# Reading a minibinder interface on cobalamin adenosyltransferase

Let's begin with a tryptophan. It sits on a loop of our target, a bacterial cobalamin adenosyltransferase, and side chains from two helices of a 79-residue minibinder gather around its broad ring. Nearby, the target offers a cluster of phenylalanines, bordered by polar and charged residues.

Here is the target: MVMNMDTAKKIIKAAIRHAQENDTLCSVAIVDERGFLVALHRMDRAPIPTVDIARDKAWTAATFRMPSSDIGKFGDPATPGFGFNTQNWNDRLTTIPGGLPIKDGDDIIGGIGVSGGMPEEDVAVCEAALADVTDLC

And here is the starting binder: PTLDELSADFKELMKRVQNDDITLEELKAAAARIEAGLEEIIRNNPKESPIRQQAEAFLFMAKGFFKSAIEGFERRLAQ

Predicted starting complex, target first:
């Protein structure tokens, strides 16, 4: 399948439900497989900067087909390739946890980004949202 | 080619894809050129060298981007 607004709305609804149940104030962004924004939801009291950060996390995960935090591994001195700088590649590229690719089987159809909680809270919102959508498909 | 030159080329390619300012044929050609350049750096340097390890990291990341960009483009053309 390909990403569309109906699917993005379902994922966002699941993400917001999890965030509310766990008292996490956040923004949630959904991008398609080319990294174009499809939908964004900022919870009413989520800090304004979370909007762009969530979008960047979603873009990064869709574009590089991995969690946004995995890209940060090249900043670890113990990792082969240390010193390799990805930050200048694109304004939207971020290594902050909270971005996950959205999969349909082996295909990447987009990305989800969540920002507003602690890093592990943002990831948990992503994971919960994607688990609910996978169960409905 | 140098890592700096290939990095600049990759940055520009990502911008063109992001702006929808590239054809599928141009995208595939640029991807092949960048992969070939990185593979040349890898072949010409010792395994322990920082430049080879950086080229390998770059190639890993770039292949992910190329796959996403090309597959997305092909799906849109099939519509």
């Amino acid at each position: 399948m390909v990403m569309n607004m109906d699917t993005a709305k379902k994922i966002i609804k699941a993400a917001i439900r999890h965030a509310q149940e766990n008292d996490t104030l956040c923004s949630v962004a959904i991008v398609d497989e080319r990294g174009f924004l499809v939908a964004l939801h900022r919870m009413d009291r989520a800090p304004i900067p979370t909007v762009d950060i969530a979008r960047d996390k979603a873009w990064t995960a869709a574009t590089f087909r991995m969690p946004s935090s995995d890209i940060g591994k090249f900043g670890d001195p113990a990792t082969p390739g240390f010193g390799f700088n990805t930050q200048n590649w694109n304004d939207r590229l971020t290594t902050i946890p909270g971005g996950l690719p959205i999969k349909d089987g082996d295909d990447i159809i987009g990305g989800i980004g969540v920002s507003g909680g602690m890093p592990e809270e943002d990831v948990a919102v992503c994971e919960a949202a994607l688990a609910d959508v996978t169960d409905l498909c | 080619p140098t890592l700096d030159e290939l990095s600049a080329d990759f940055k520009e390619l990502m911008k063109r894809v992001q702006n929808d300012d590239i054809t599928l044929e141009e995208l595939k050609a640029a991807a092949a050129r960048i992969e070939a350049g990185l593979e040349e750096i890898i072949r010409n340097n010792p395994k322990e060298s920082p430049i080879r390890q950086q080229a390998e990291a770059f190639l890993f990341m770039a292949k992910g981007f190329f796959k996403s960009a090309i597959e997305g483009f092909e799906r849109r053309l099939a519509q």

Every structure and every verdict on binding that follows comes from computation, and none from experiment.

That tryptophan is the target's Trp89. The binder's first helix meets it with Ser7, Phe10, Lys11 and Met14, while the third helix runs across the target's Phe84, Phe74, Met66 and Phe64 toward Arg65. We compare each design with the best one so far, which I'll call the working design. Mutations are always in the binder.

## Around the tryptophan and its neighbors

We start with M14V/E71Y. The binder's Met14 rests on Trp89, and its Glu71 forms a salt bridge with the target's Arg65 while lying near the like-charged Asp107. Computed binding goes down. The complex cannot be modelled reliably, so we have no new contacts to inspect. A shorter side chain at 14 or the loss of the charge pair could be responsible.

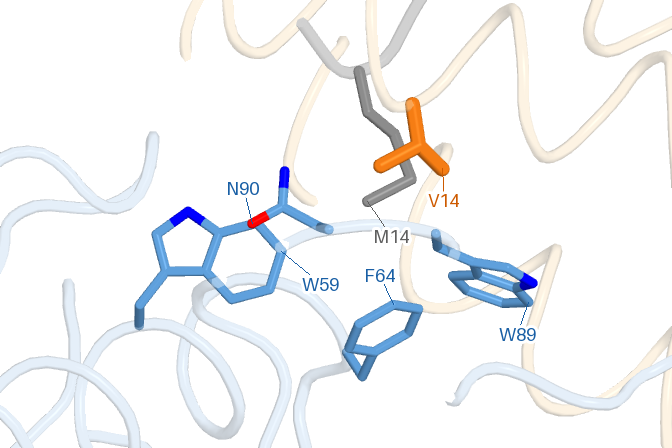
M14V, with the old side chain in gray, the new one in orange, and target residues Trp59, Phe64, Trp89 and Asn90 in blue. The close-ups each come from a single predicted structure, whose polar contacts are dashed; the discussion ignores those that don't recur across predictions.

Now take Q54M/K67E, both on the third helix. Gln54 lies against the target's Gly81 and Phe84 and hydrogen bonds to the backbone of Phe82. The binder's Lys67 leans on the target's Arg65, positive against positive. This design is expected to be a weaker binder, and again its placement is uncertain. Methionine cannot replace the amide's hydrogen bond, which may outweigh any gain from the charge swap, but we cannot separate the mutations.

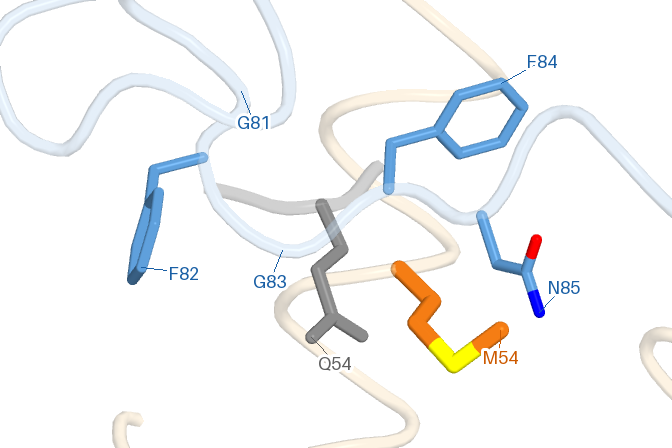
Q54M beside the target's Gly81, Phe82, Gly83, Phe84 and Asn85.

What about F65A? It removes a third-helix ring that touches the target's Thr63 and Phe64. Computed binding stays about level, and we keep the starting sequence. Alanine still reaches Phe64, and the binder's Ser68 picks up Thr63, although Met14 slips off Trp89. The ring apparently contributes little in this setting.

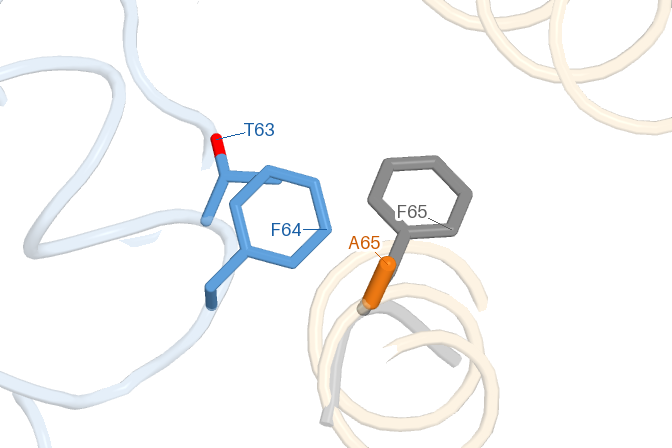
F65A with the target's Thr63 and Phe64.

With M14L, we exchange the first-helix methionine on Trp89 for a branched side chain of similar size. The design is expected to bind about as well as before, so it is not carried forward. Leucine holds Trp89 and adds the target's Phe64, while the binder's Ser68 loses its hydrogen bond to Arg65. Those changes may simply cancel.

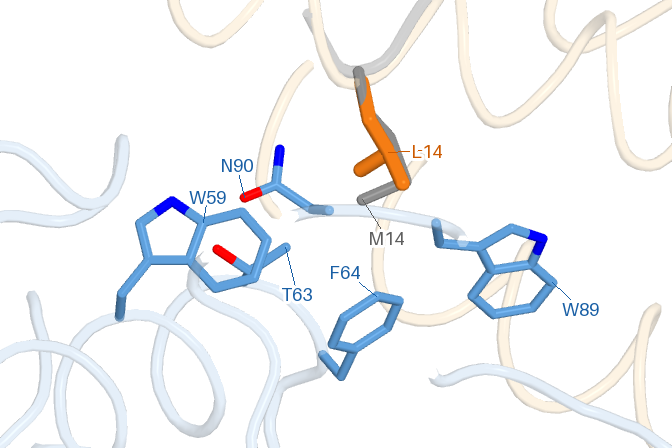
M14L among the target's Trp59, Thr63, Phe64, Trp89 and Asn90.

## The middle of the interface

Consider G64N. The binder's Gly64, in the third helix, only grazes the target's Thr63, Phe64 and Arg65. Computed binding goes up sharply, and this becomes the working design. The new Asn64 hydrogen bonds to the backbone of the target's Phe64 and settles against that residue and Arg65, while the binder's Ser68 gains contact with Thr63. A small amide probably fills space that glycine left empty, and gives a polar backbone group a partner as water is displaced.

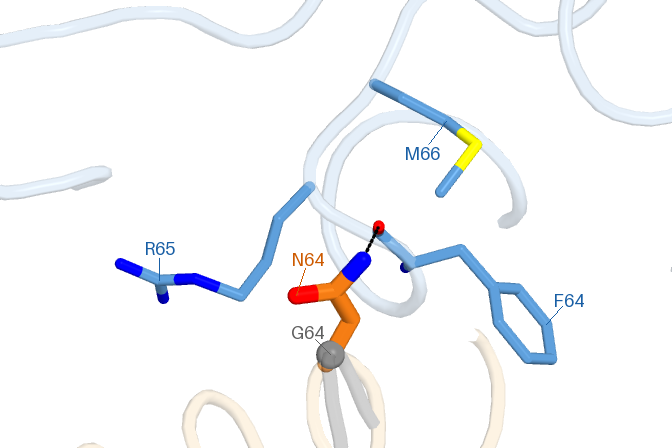
G64N facing the target's Phe64, Arg65 and Met66.

On this background we see M14L again, with Met14 still resting on Trp89. There is no real change in computed binding, and methionine stays. Leucine now touches the target's Trp59 as well as Trp89, while Ser68 lets go of Thr63. Either hydrophobic side chain seems adequate at position 14.

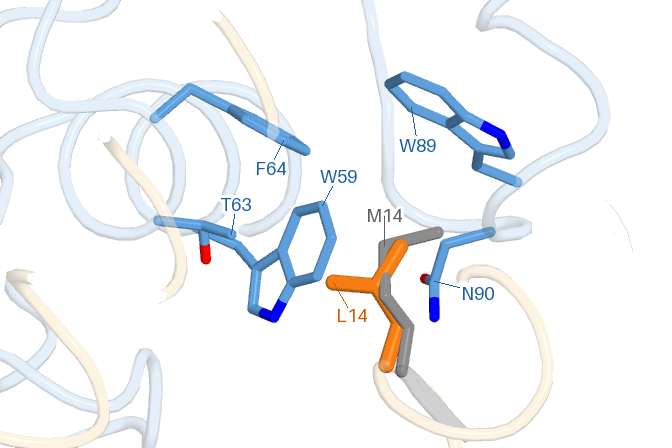
M14L with the target's Trp59, Thr63, Phe64, Trp89 and Asn90 around it.

Next is P50R/M61L, on the third helix. Pro50 has no lasting contact with the target, whereas Met61 sits among the target's Phe64, Met66, Ile71, Phe74 and Trp89. The result is expected to be a stronger binder, and both mutations join the working design. Arg50 only brushes the target's Phe82 and Gly83, and Leu61 keeps methionine's partners except Ile71. Leucine may fit this hydrophobic pocket with less flexibility to give up, but the contacts offer no clear explanation, and neither mutation is tested alone.

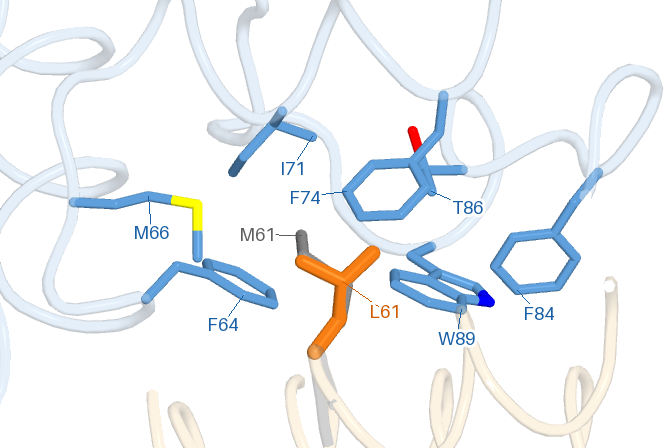
M61L among target residues including Phe64, Met66, Ile71, Phe74 and Trp89.

Staying in that pocket, L61F puts a ring where leucine touches Phe64, Met66, Phe74 and Trp89. Computed binding goes down steeply. Phenylalanine actually reaches further, adding the target's Ile71, Phe84 and Thr86, and the binder's Gln53 gains a hydrogen bond to the backbone of Gly81. But the binder's Lys11 and Asn64 both lose their hydrogen bonds to the target backbone. My reading is that the ring wedges the partners out of alignment, so touching more of the target need not mean fitting it better.

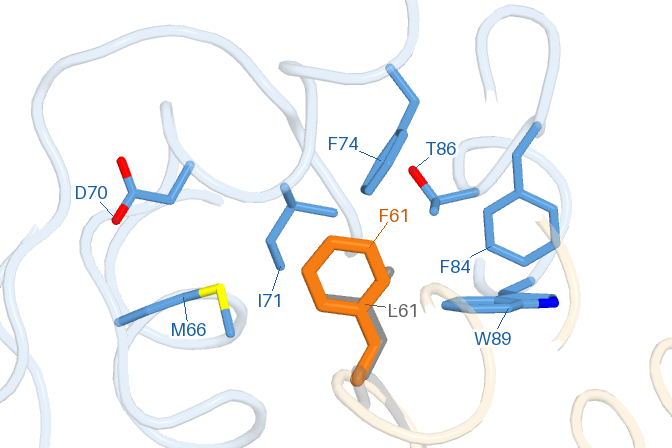
L61F with target residues including Met66, Ile71, Phe74, Phe84, Thr86 and Trp89.

N64W replaces the binder's asparagine that bonds to the backbone of the target's Phe64 and lies against Arg65. We get a design expected to be a much weaker binder. Tryptophan covers the target's Phe64, Arg65 and Met66, but that hydrogen bond is gone, and the binder's Phe10 loses Phe64. New contacts from Met14 to Trp59 and from Ser68 to the Thr63 backbone evidently fall short. Bulk seems a poor substitute for a well-placed amide.

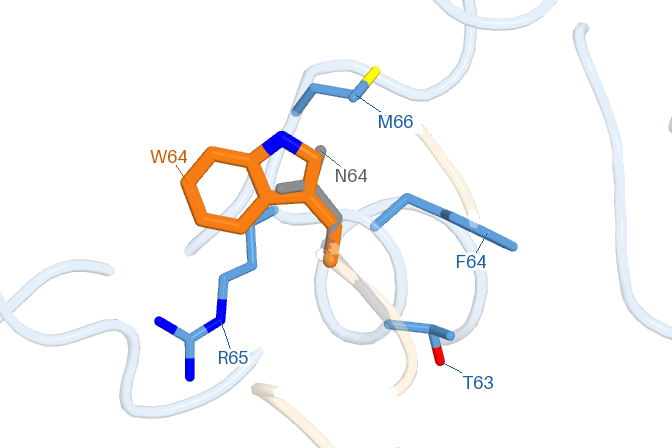
N64W next to the target's Thr63, Phe64, Arg65 and Met66.

Over on the first helix, F10Y adds a hydroxyl to a ring that contacts the target's Phe64 and Trp89. Computed binding goes down by a wide margin. Tyr10 keeps only Trp89, and the binder's Phe65 also comes away from Phe64, though Met14 gains Trp59. The likely trouble is that a hydroxyl needs both room and a polar partner, and this aromatic cluster may offer neither.

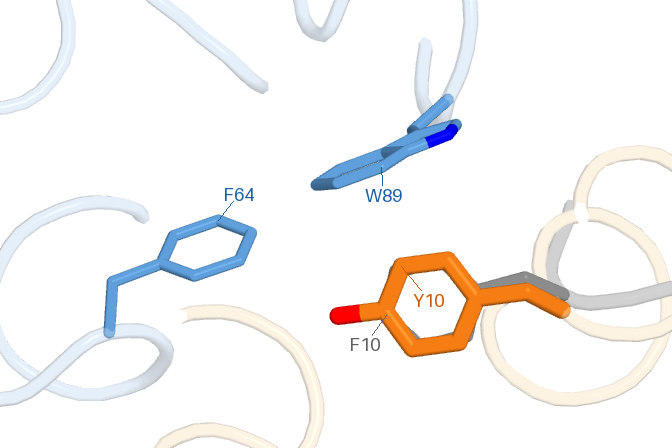
F10Y with the target's Phe64 and Trp89.

## Along the target's loops

Our working design carries G64N, P50R and M61L as we turn to Q18S/D20N. Gln18, on the first helix, hydrogen bonds to the target's Asn90 and touches Arg92. Asp20, in the binder loop just beyond, forms a salt bridge with the target's Arg34. This pair is expected to make a weaker binder. Ser18 only skims the target's Phe36, Trp59 and Asn90, and Asn20 hardly meets Arg34 and Phe36, while Met14 gains Trp59. Lost reach, lost charge or both could explain it.

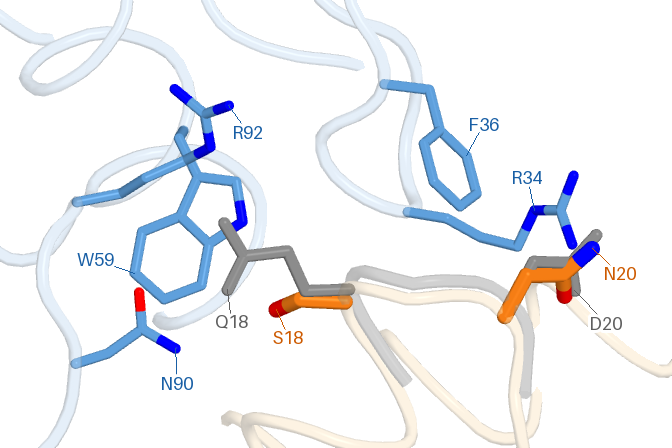
Q18S/D20N near the target's Arg34, Phe36, Trp59, Asn90 and Arg92.

Q54I/F58I changes neighboring turns of the third helix. Gln54 holds the target loop at Gly81, Phe82 and Phe84, and the binder's Phe58 spans Phe84 and Trp89. Down goes computed binding. Ile54 makes no hydrogen bond and scarcely reaches the loop, and Ile58 retains only Trp89. Contacts shift further away too: Phe10 loses the target's Phe64, for instance, while the binder's Arg75 finds the backbone of Ile108. Neither isoleucine touches Phe84, which plausibly accounts for part of the loss.

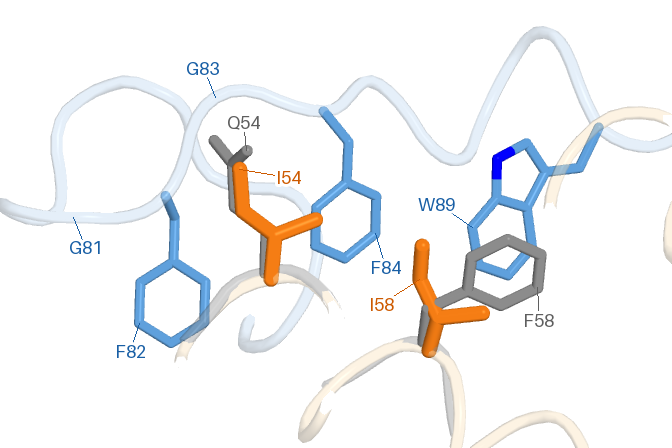
Q54I/F58I with the target's Gly81, Phe82, Gly83, Phe84 and Trp89.

In M14E/D20L, the methionine on Trp89 becomes charged, and the aspartate paired with the target's Arg34 becomes hydrophobic. The design is expected to be a far weaker binder. Glu14 leaves Trp89 to hydrogen bond with the target's Asn90, Leu20 lies on the target's Phe36 without the salt bridge, and Gln18 loses Arg92. A charge beside the aromatic cluster is probably costly, though the missing salt bridge may matter as well.

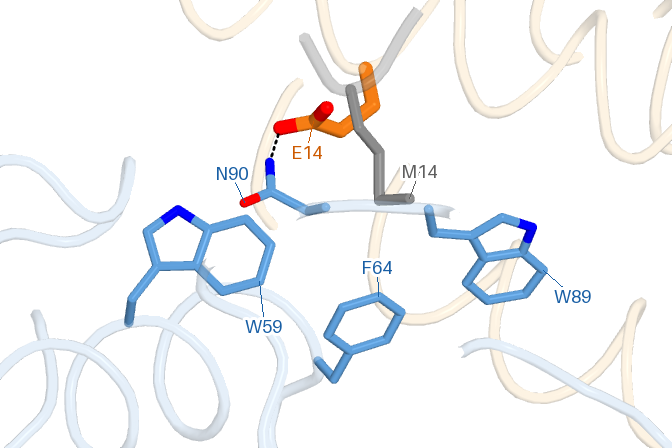
M14E among the target's Trp59, Phe64, Trp89 and Asn90.

Then comes Q18D alone, where the binder's glutamine bonds to the target's Asn90 and rests against Arg92. Computed binding goes down. Yet aspartate keeps a hydrogen bond to Asn90 and makes a salt bridge with Arg92. Elsewhere, Met14 gains Trp59 and Ser68 bonds to the Thr63 backbone, but Phe10 loses the target's Phe64. The local contacts don't explain the result; perhaps the shorter side chain draws the binder slightly out of position.

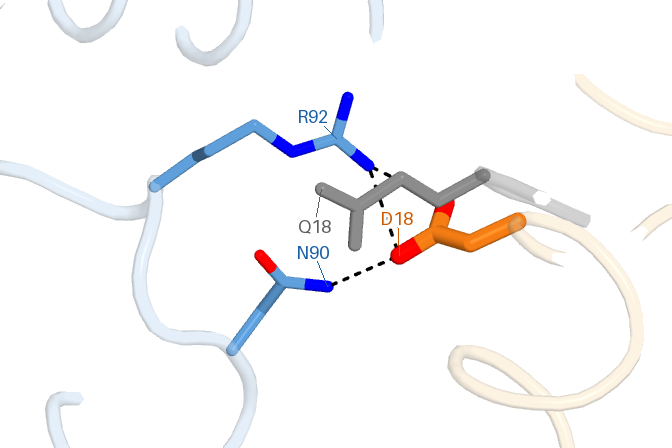
Q18D with the target's Asn90 and Arg92.

## Charged and polar partners

R76E reverses a charge near the end of the third helix. At the start, Arg76 pairs with the target's Asp32 and Glu33, but in the working design it merely sits near the target's Arg34, another positive charge. Computed binding goes up, and we carry the mutation forward. Glu76 forms a salt bridge with Arg34, and the binder's Phe73 now touches that arginine too. The binder's Phe65 gains Trp59 and a hydrogen bond between its backbone and that of Thr63. Turning repulsion into attraction probably lets this end of the helix settle closer.

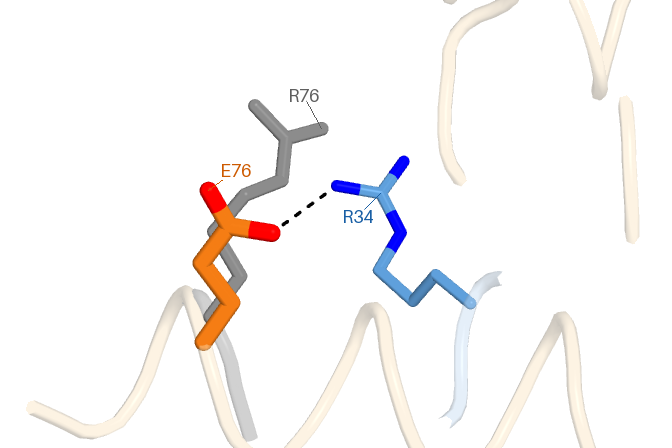
R76E opposite the target's Arg34.

Back on the first helix, we have K11T. Lys11 lies along the target's Asn88 and Trp89 and hydrogen bonds to the Asn88 backbone. Computed binding is essentially unchanged, so the working design keeps lysine. Threonine touches only Trp89, which suggests that the link to Asn88 is dispensable here.

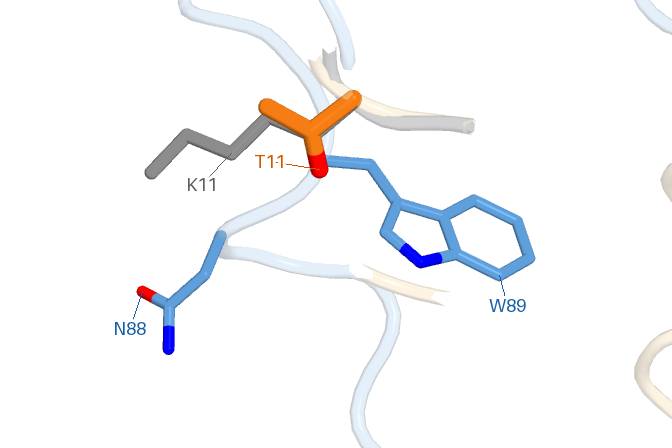
K11T beside the target's Asn88 and Trp89.

Now combine F10Y/N64E. The binder's Phe10 touches the target's Phe64 and Trp89, while its Asn64 bonds to the Phe64 backbone and leans on Arg65. This is expected to be a much weaker binder, and no dependable model of the complex emerges. Glutamate might in principle pair with Arg65, but its charged side chain cannot donate a hydrogen bond as asparagine can. Since F10Y alone already causes a large predicted loss, we cannot say what N64E contributes.

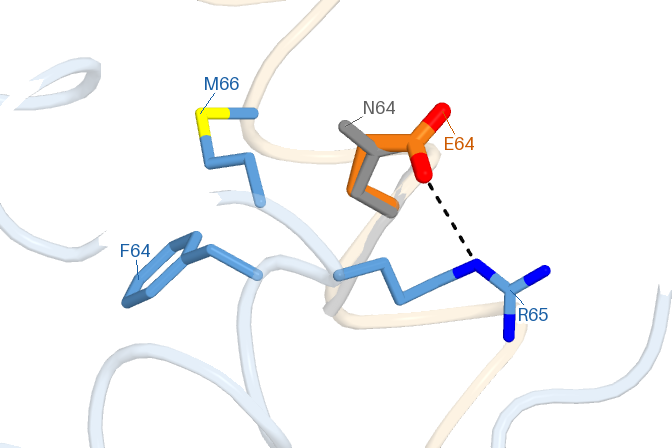
N64E facing the target's Phe64, Arg65 and Met66.

## The interface as a whole

The best design of the series carries P50R/M61L/G64N/R76E and is expected to be a much stronger binder than the starting sequence, with a confidently predicted interface.

Its sequence is: PTLDELSADFKELMKRVQNDDITLEELKAAAARIEAGLEEIIRNNPKESRIRQQAEAFLFLAKNFFKSAIEGFERELAQ

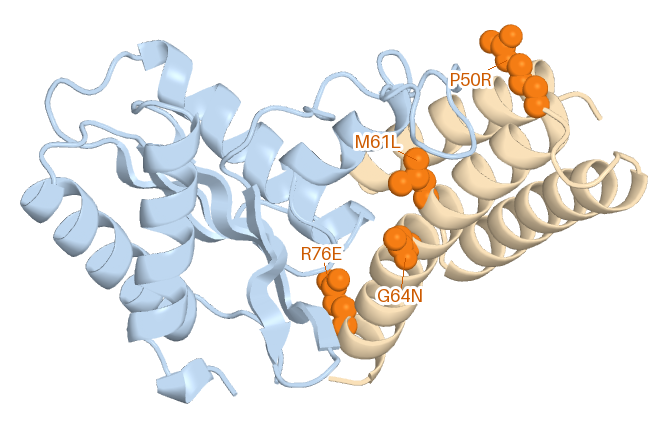
The whole complex, with the target in pale blue, the binder in pale orange, and the side chains of P50R/M61L/G64N/R76E as orange spheres.

So what does this target want? The predictions favor a closely fitted hydrophobic center around the target's Trp89 and Phe64. On the binder, that means phenylalanine at 10, methionine or leucine at 14, and a medium aliphatic side chain at 61, where leucine is favored in the company of Arg50. The clearest single gain comes from asparagine at binder position 64, bonding to the target backbone.

At the edges, the predictions favor glutamate at 76 facing the target's Arg34, and glutamine at 18 reaching Asn90. They also support keeping the binder's Asp20 by Arg34, and its Gln54 and Phe58 against the Phe84 loop, although that evidence comes only from paired mutations. Binder positions 11 and 65 accept smaller side chains in the backgrounds tested.

The things to avoid, by these same predictions, are large rings at 61 or 64, a hydroxyl on the ring at 10, a positive charge at 76, and probably a charge at 14. An added contact seems worth having only when the rest of the interface can stay seated around it.